# Shaping a minibinder for an EthD domain

A methionine lay at the heart of the binding site on this EthD domain-containing protein from Lactobacillaceae, in a largely nonpolar patch where helices meet strands. A 68-residue minibinder rested its helix across that patch. Every structure and outcome here was computed, and none was measured in a lab.

Target sequence: MKALRIYTLKNQAMADLYFKVHWQRHLISLPKYHIQVDSVQLEQVKNGDEPCRVFALVHTKDTDDMAALNAEYMQSDDFKADMAGYDMTAILNVEEVKLRSSIAN

Starting binder: QLPDSIEKLKFKIGDDDVILVKKIENNVISYFLFKRNRKTGEETATDISEEDYPVYHFYGLSLRAMLI

The two are predicted to dock like this:
């Protein structure tokens, strides 16, 4: 299963921090939970005081339940450590778009 | 004076239906987590600290997104 995760942060500064520090930590932890990260992208916004997004392209084996694996990660001490120091009130929304790859089959 | 309000975020963890609540009433802010197990029908309500609420909020946003 392949998915695009979309994190909406309250402004550019908080998106920069989430991308630069906390996604680096997620890159180490997520494979332990069988979730592979293909890319992480930071949105370029014109006005840094407006909401700013981080995009993460992730995948699992087709036989895996990505929602269950992610729930396991988010309940773990790894997740607590990965998010340490981040003001969680800055996270306005999370979306997931399920993707189909016809090339990678 | 803070206006009275209730914010709710609904999501699922395993067999539990969960509602995360932030309530402002009479200038007092309170946070709680309501759970109902779908298999047993057991219901719980727990108070959540101000420190822990944003963590549960991000957790709920993430798990809500994955239910679609």
């Amino acid at each position: 299963m392949k998915a695009l995760r979309i994190y909406t942060l309250k402004n550019q500064a908080m998106a920069d921090l989430y991308f630069k520090v906390h996604w680096q930590r997620h890159l180490i932890s997520l494979p332990k939970y069988h979730i592979q990260v293909d890319s992480v992208q930071l949105e370029q916004v014109k006005n840094g005081d407006e909401p700013c997004r981080v995009f993460a392209l992730v995948h699992t084996k087709d036989t895996d339940d990505m929602a269950a694996l992610n729930a396991e990660y988010m309940q773990s001490d790894d997740f607590k450590a990965d998010m340490a120091g981040y003001d969680m009130t800055a996270i306005l929304n999370v979306e997931e778009v399920k993707l189909r790859s016809s090339i990678a089959n | 004076q803070l206006p009275d309000s209730i914010e709710k975020l609904k999501f699922k963890i395993g067999d539990d239906d969960v509602i995360l609540v932030k309530k402002i009433e009479n200038n007092v802010i309170s946070y709680f987590l309501f759970k109902r197990n779908r298999k047993t029908g057991e219901e719980t309500a727990t108070d959540i600290s101000e420190e822990d609420y944003p963590v549960y909020h991000f957790y709920g946003l993430s798990l809500r997104a994955m239910l679609i």

The methionine, the target's M74, touched binder residues F58, Y59 and S62. Each step made one replacement in the working design, meaning the best binder up to that point.

Step 1. A65L enlarged a binder alanine that lay against the target's strand residues V94 and E95. The variant was predicted to roughly match the working design, which kept its alanine. The leucine found no lasting contact, while the binder's R64 gained a hydrogen bond to the backbone of target V94, so gains and losses may have cancelled.

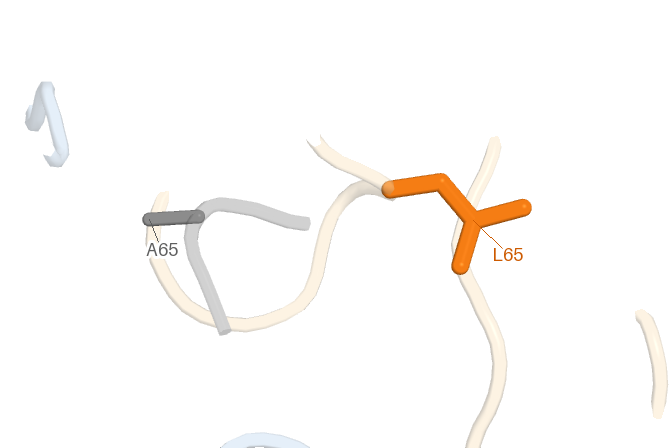
A65L, with the old binder laid onto the new pose, the old side chain gray and the new one orange; target residues, blue in other close-ups, are too distant to be drawn. Dashes in these pictures mark polar contacts in a single prediction; the text goes by what most predictions agree on, which may be fewer bonds.

Step 2. L61A shortened a binder leucine that rested on N93 and V94 of the same target strand. With this replacement, the binder was expected to hold the target far more loosely. No reliable bound arrangement emerged, suggesting that the leucine's nonpolar bulk helped seat the helix.

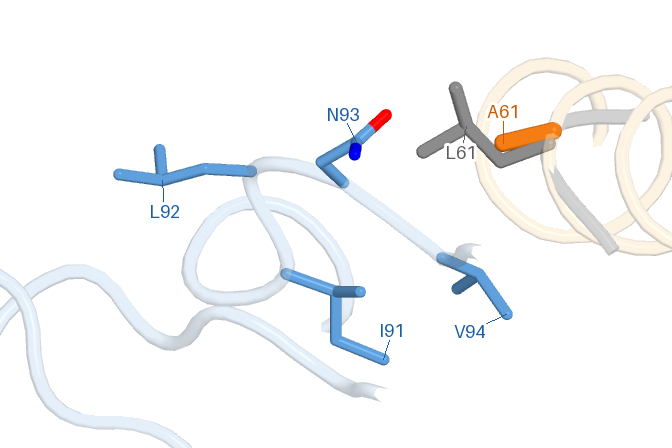
L61A beside the target's I91, L92, N93 and V94.

Step 3. H57I put a branched, nonpolar side chain in place of a binder histidine that had no consistent target contact. The variant showed reduced predicted binding and was dropped. Its placement on the target was uncertain, so contacts could not explain the loss.

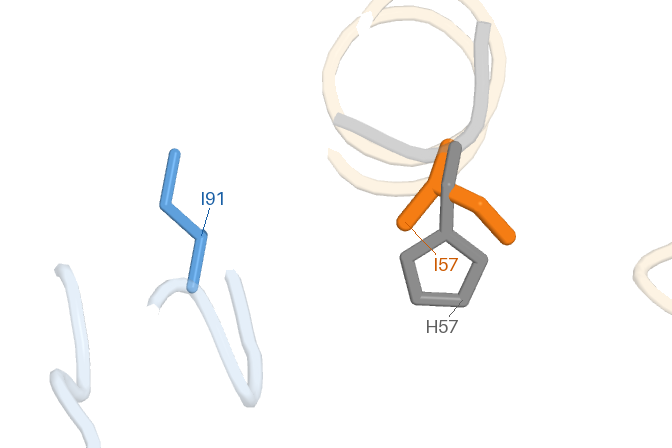
H57I beside the target's I91.

Step 4. V55W replaced a binder valine that only grazed the target's M88. The sequence containing it bound more tightly in the prediction and became the working design. The tryptophan spread over the target's F79, K80, M83 and M88, its broad ring probably covering nonpolar surface beyond valine's reach.

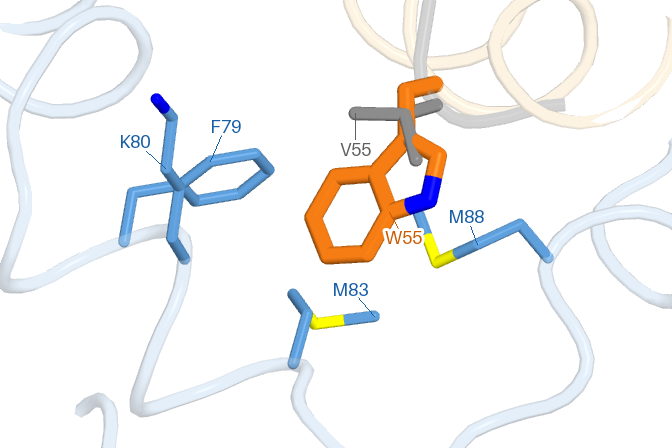
V55W with the target's F79, K80, M83 and M88.

Step 5. A65Y returned to the binder alanine beside the target's V94 and E95. Carrying it, the binder formed a modelled interaction about as strong as the working design's, and alanine stayed. The tyrosine lay along the target's E95 and E96, but binder Y59 lost its hydrogen bond to target Q75 amid other shifts, perhaps an even trade.

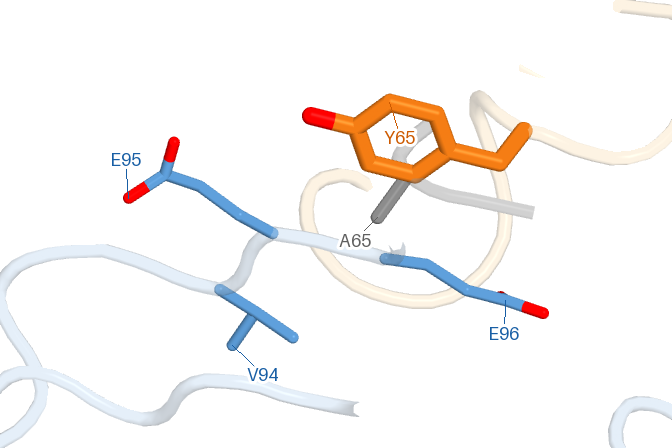
A65Y with the target's V94, E95 and E96.

Step 6. S62T added a methyl group to the binder serine touching the target's M74. According to the prediction, the variant bound much like the working design, so it was not adopted. Threonine touched the same methionine, and the methyl apparently fitted without adding anything useful.

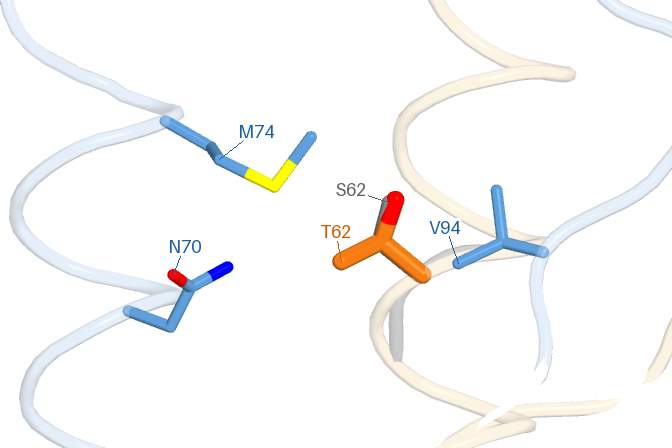
S62T with the target's N70, M74 and V94.

Step 7. L61W placed a large aromatic ring where the binder's leucine met the target's N93 and V94. The working design remained by far the better predicted binder. The variant could not be placed with confidence. Since alanine had also fared badly, this spot seemed to need a particular size and shape as well as nonpolar character.

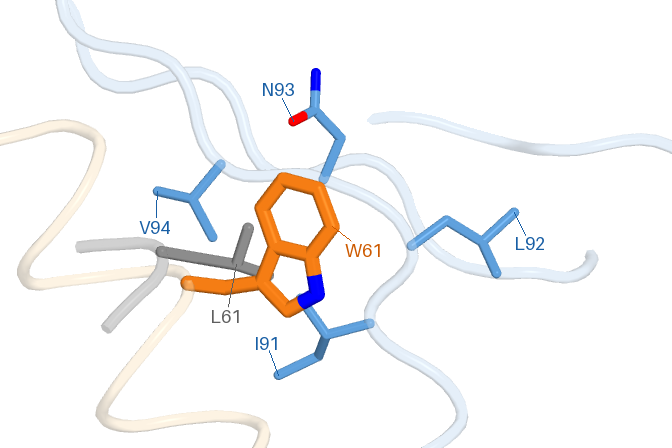
L61W beside the target's I91, L92, N93 and V94.

Step 8. T46E introduced a negative charge on the binder's fourth strand, at a threonine with no regular target contact. With it in place, the binder was computed to bind about as before, and threonine was retained. The glutamate did not engage the target either, which likely explained the indifference.

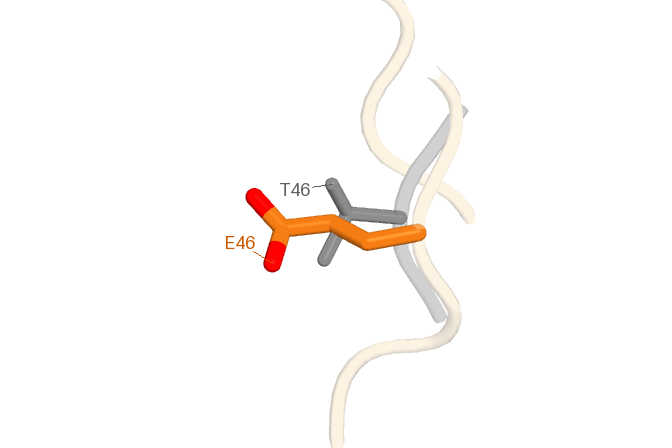
T46E, with no target residue near enough to be drawn.

Step 9. M66F exchanged the binder methionine lying among the target's R5, A67, N70 and E96 for phenylalanine. The variant showed reduced binding in the prediction and was set aside. The ring kept the target's R5, N70 and E96 and reached V94, but lost A67. A rigid ring may have fitted this partly polar surface less comfortably than a flexible chain.

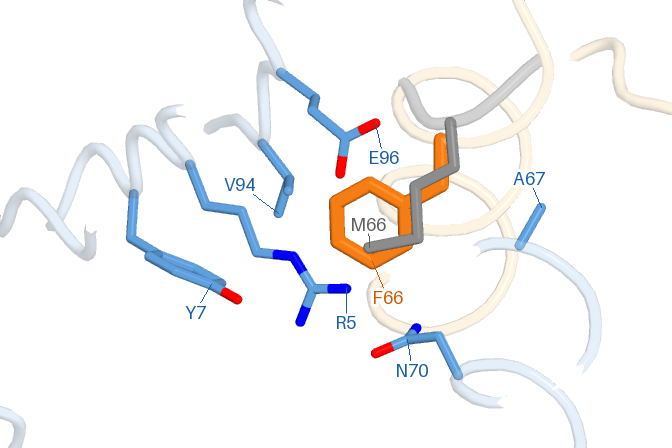
M66F among the target's R5, Y7, A67, N70, V94 and E96.

Step 10. P54I replaced a proline, early in the binder helix, that sat against the target's M88 and T89. The resulting sequence was predicted to bind far more loosely, so proline stayed. There was no dependable complex to inspect, but proline's compact ring may have both fitted that surface and set the local backbone shape.

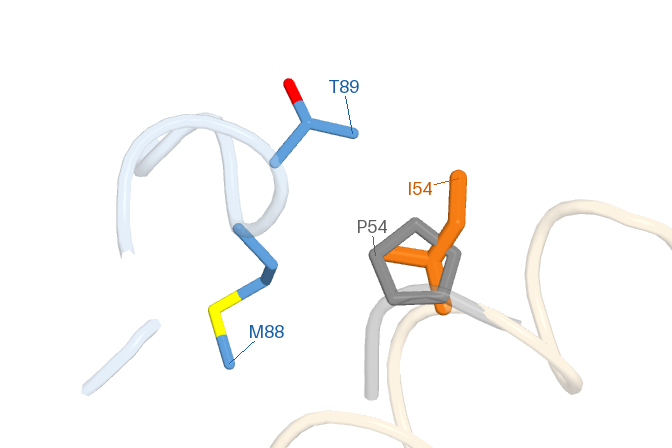
P54I beside the target's M88 and T89.

Step 11. S62H put a polar ring in place of the binder serine next to the target's M74. Carrying it, the binder formed a weaker computed interaction than the working design. Yet the histidine touched the target's R5, Y7, M74 and V94 and hydrogen-bonded to Y7 and N70. Binder L63 lost target A71 and binder M66 lost target R5, so crowding, or the cost of burying a polar ring, may have outweighed the new bonds.

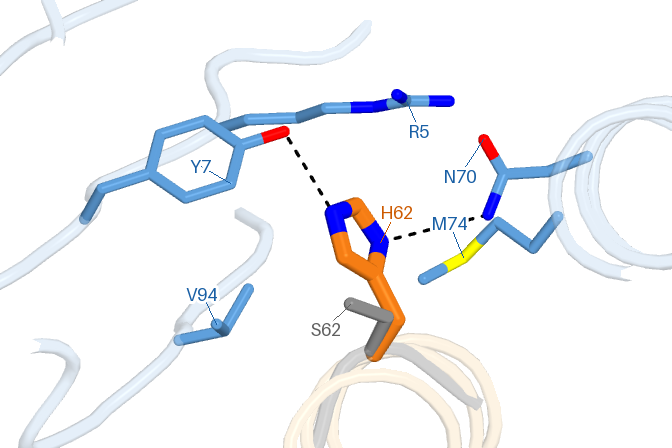
S62H among the target's R5, Y7, N70, M74 and V94.

Step 12. L61E swapped the binder leucine on the target's N93 and V94 for an acidic residue of similar size. According to the prediction, this variant bound far worse than the working design. It had no convincing bound position, plausibly because a carboxylate pays heavily for leaving water to lie against a valine.

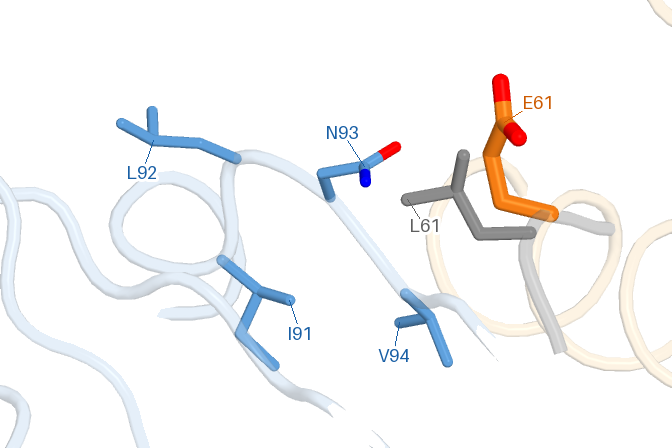
L61E beside the target's I91, L92, N93 and V94.

Step 13. H57Y changed a binder histidine that by now brushed the target's I91 and L92. The variant was predicted to outperform the working design by a wide margin and took its place. The tyrosine pressed against the target's M88 and T89 and hydrogen-bonded to the backbone of loop residue I91. Binder Y53 also gained target T89, and binder L61 gained target I91. A longer aromatic side chain with a hydroxyl tip probably allowed packing and hydrogen bonding at once.

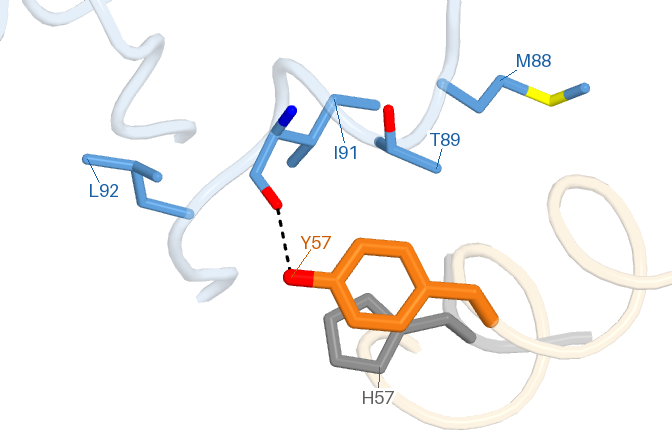
H57Y with the target's M88, T89, I91 and L92.

Step 14. W55I put a smaller side chain where the binder's tryptophan met the target's F79, K80, M83 and M88. With this change, the binder was expected to bind more loosely, and tryptophan was kept. Isoleucine held the target's K80 and M88 but missed F79 and M83, supporting the idea that reach mattered here.

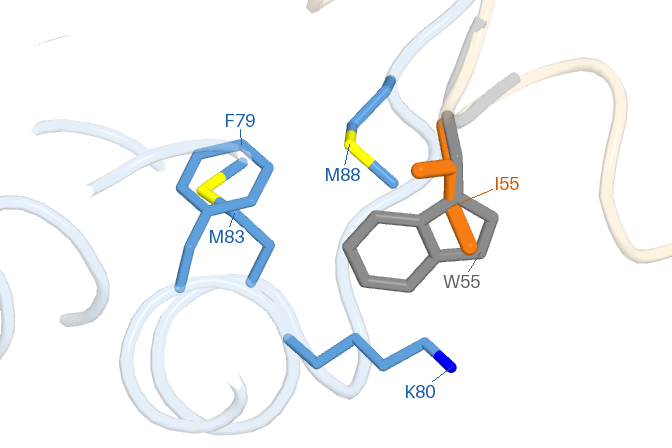
W55I with the target's F79, K80, M83 and M88.

Step 15. Y57M replaced the binder tyrosine that touched the target's M88 and T89 and bonded to the I91 backbone. The variant showed greatly reduced predicted binding and was not kept. Methionine made no stable contact, and the contacts that binder Y53 and L61 had gained with tyrosine disappeared. As with isoleucine earlier, nonpolar character alone seemed insufficient.

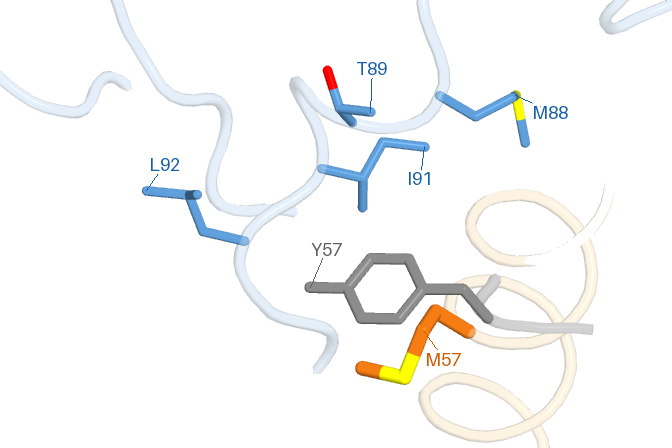
Y57M with the target's M88, T89, I91 and L92.

Step 16. M66V shortened the binder methionine, which then touched the target's R5, N70 and E96. The sequence containing it was computed to bind far more loosely, so methionine remained. Valine reached only the target's A67. Taken with phenylalanine's result, this suggested a need for both length and flexibility.

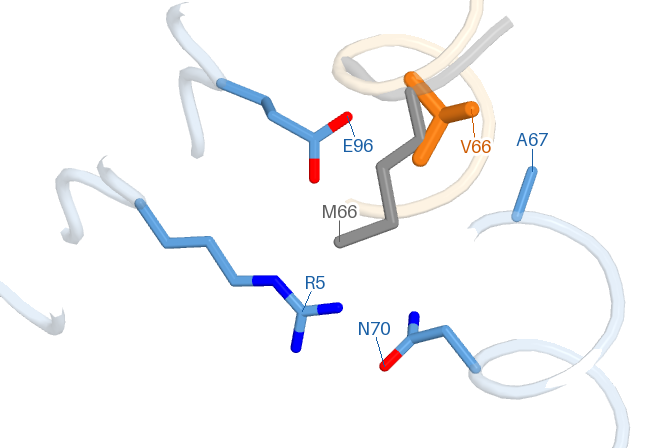
M66V among the target's R5, A67, N70 and E96.

Step 17. L61K brought a positive charge to the binder position where leucine contacted the target's I91, N93 and V94. The modelled interaction was far weaker than that of the working design. No trustworthy complex resulted, and lysine's charge was presumably as unwelcome by these largely nonpolar residues as glutamate's.

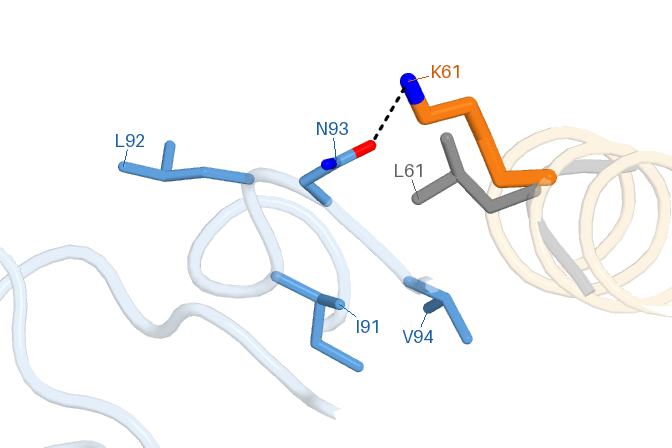
L61K beside the target's I91, L92, N93 and V94.

Step 18. L67N substituted a small polar residue for a binder leucine that only skimmed the target's A67. According to the prediction, the variant bound better, and it became the working design. The asparagine had no persistent target contact. Farther away, binder W55 left the target's K80, M83 and M88 for M74 and Q75, hydrogen-bonding to the M74 backbone. That shift may have helped, though the contacts did not show how the replacement produced it.

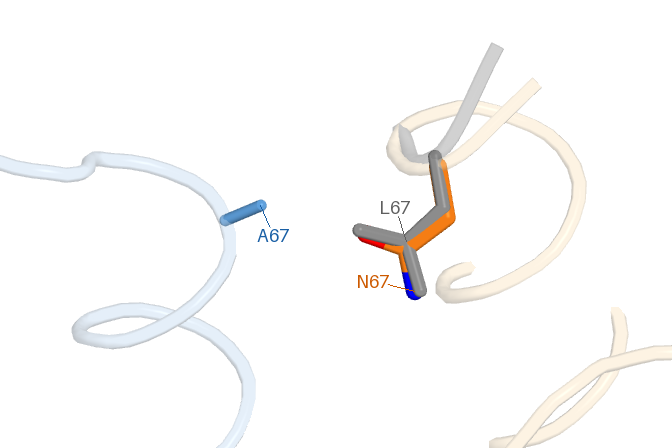
L67N beside the target's A67.

Step 19. L61K was tried in this new background, where the binder's leucine lay on the target's I91 and V94. The working design was predicted to remain much the better binder. The lysine variant again lacked a credible placement, suggesting that the gain elsewhere had not eased the need for leucine.

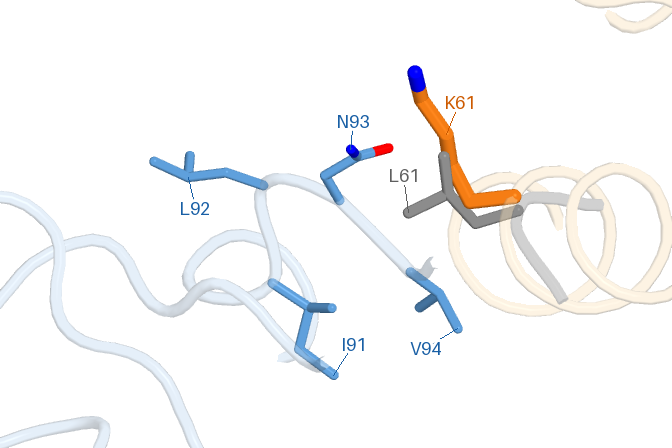
L61K in the binder carrying N67, beside the target's I91, L92, N93 and V94.

The best design overall carried V55W+H57Y+L67N. It was predicted to bind far better than the starting binder, with a confidently modelled interface.

Final binder: QLPDSIEKLKFKIGDDDVILVKKIENNVISYFLFKRNRKTGEETATDISEEDYPWYYFYGLSLRAMNI

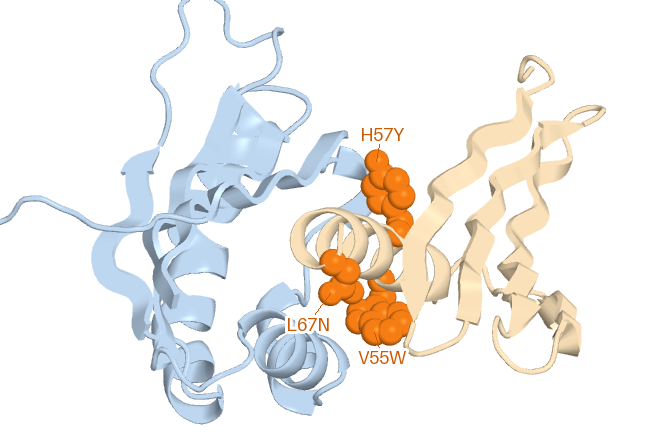
The final complex, with the target pale blue, the binder pale orange and the side chains changed by V55W+H57Y+L67N as orange spheres.

For this target, the predictions favored a helix with an aromatic, largely nonpolar face. At its center, binder F58 lay among the target's Y7, M74, F79, M83, M88, I91 and V94, and binder Y59 hydrogen-bonded to target Q75, though neither was varied. Around them, the preferred binder residues were proline at 54 against target M88 and T89, a broad tryptophan at 55 near target F79, and tyrosine at 57 to bond with the target's I91 backbone. Farther along came leucine at 61 against target I91 and V94, and a long, flexible methionine at 66 reaching target R5, N70 and E96.

Binder position 62 did best with a small side chain, and 67 with asparagine over leucine, while 46 and 65 tolerated what was tried. The predictions argued against shrinking, enlarging or charging L61, against aliphatic side chains at 57, and against isoleucine at 54 or 55, histidine at 62, and valine or phenylalanine at 66.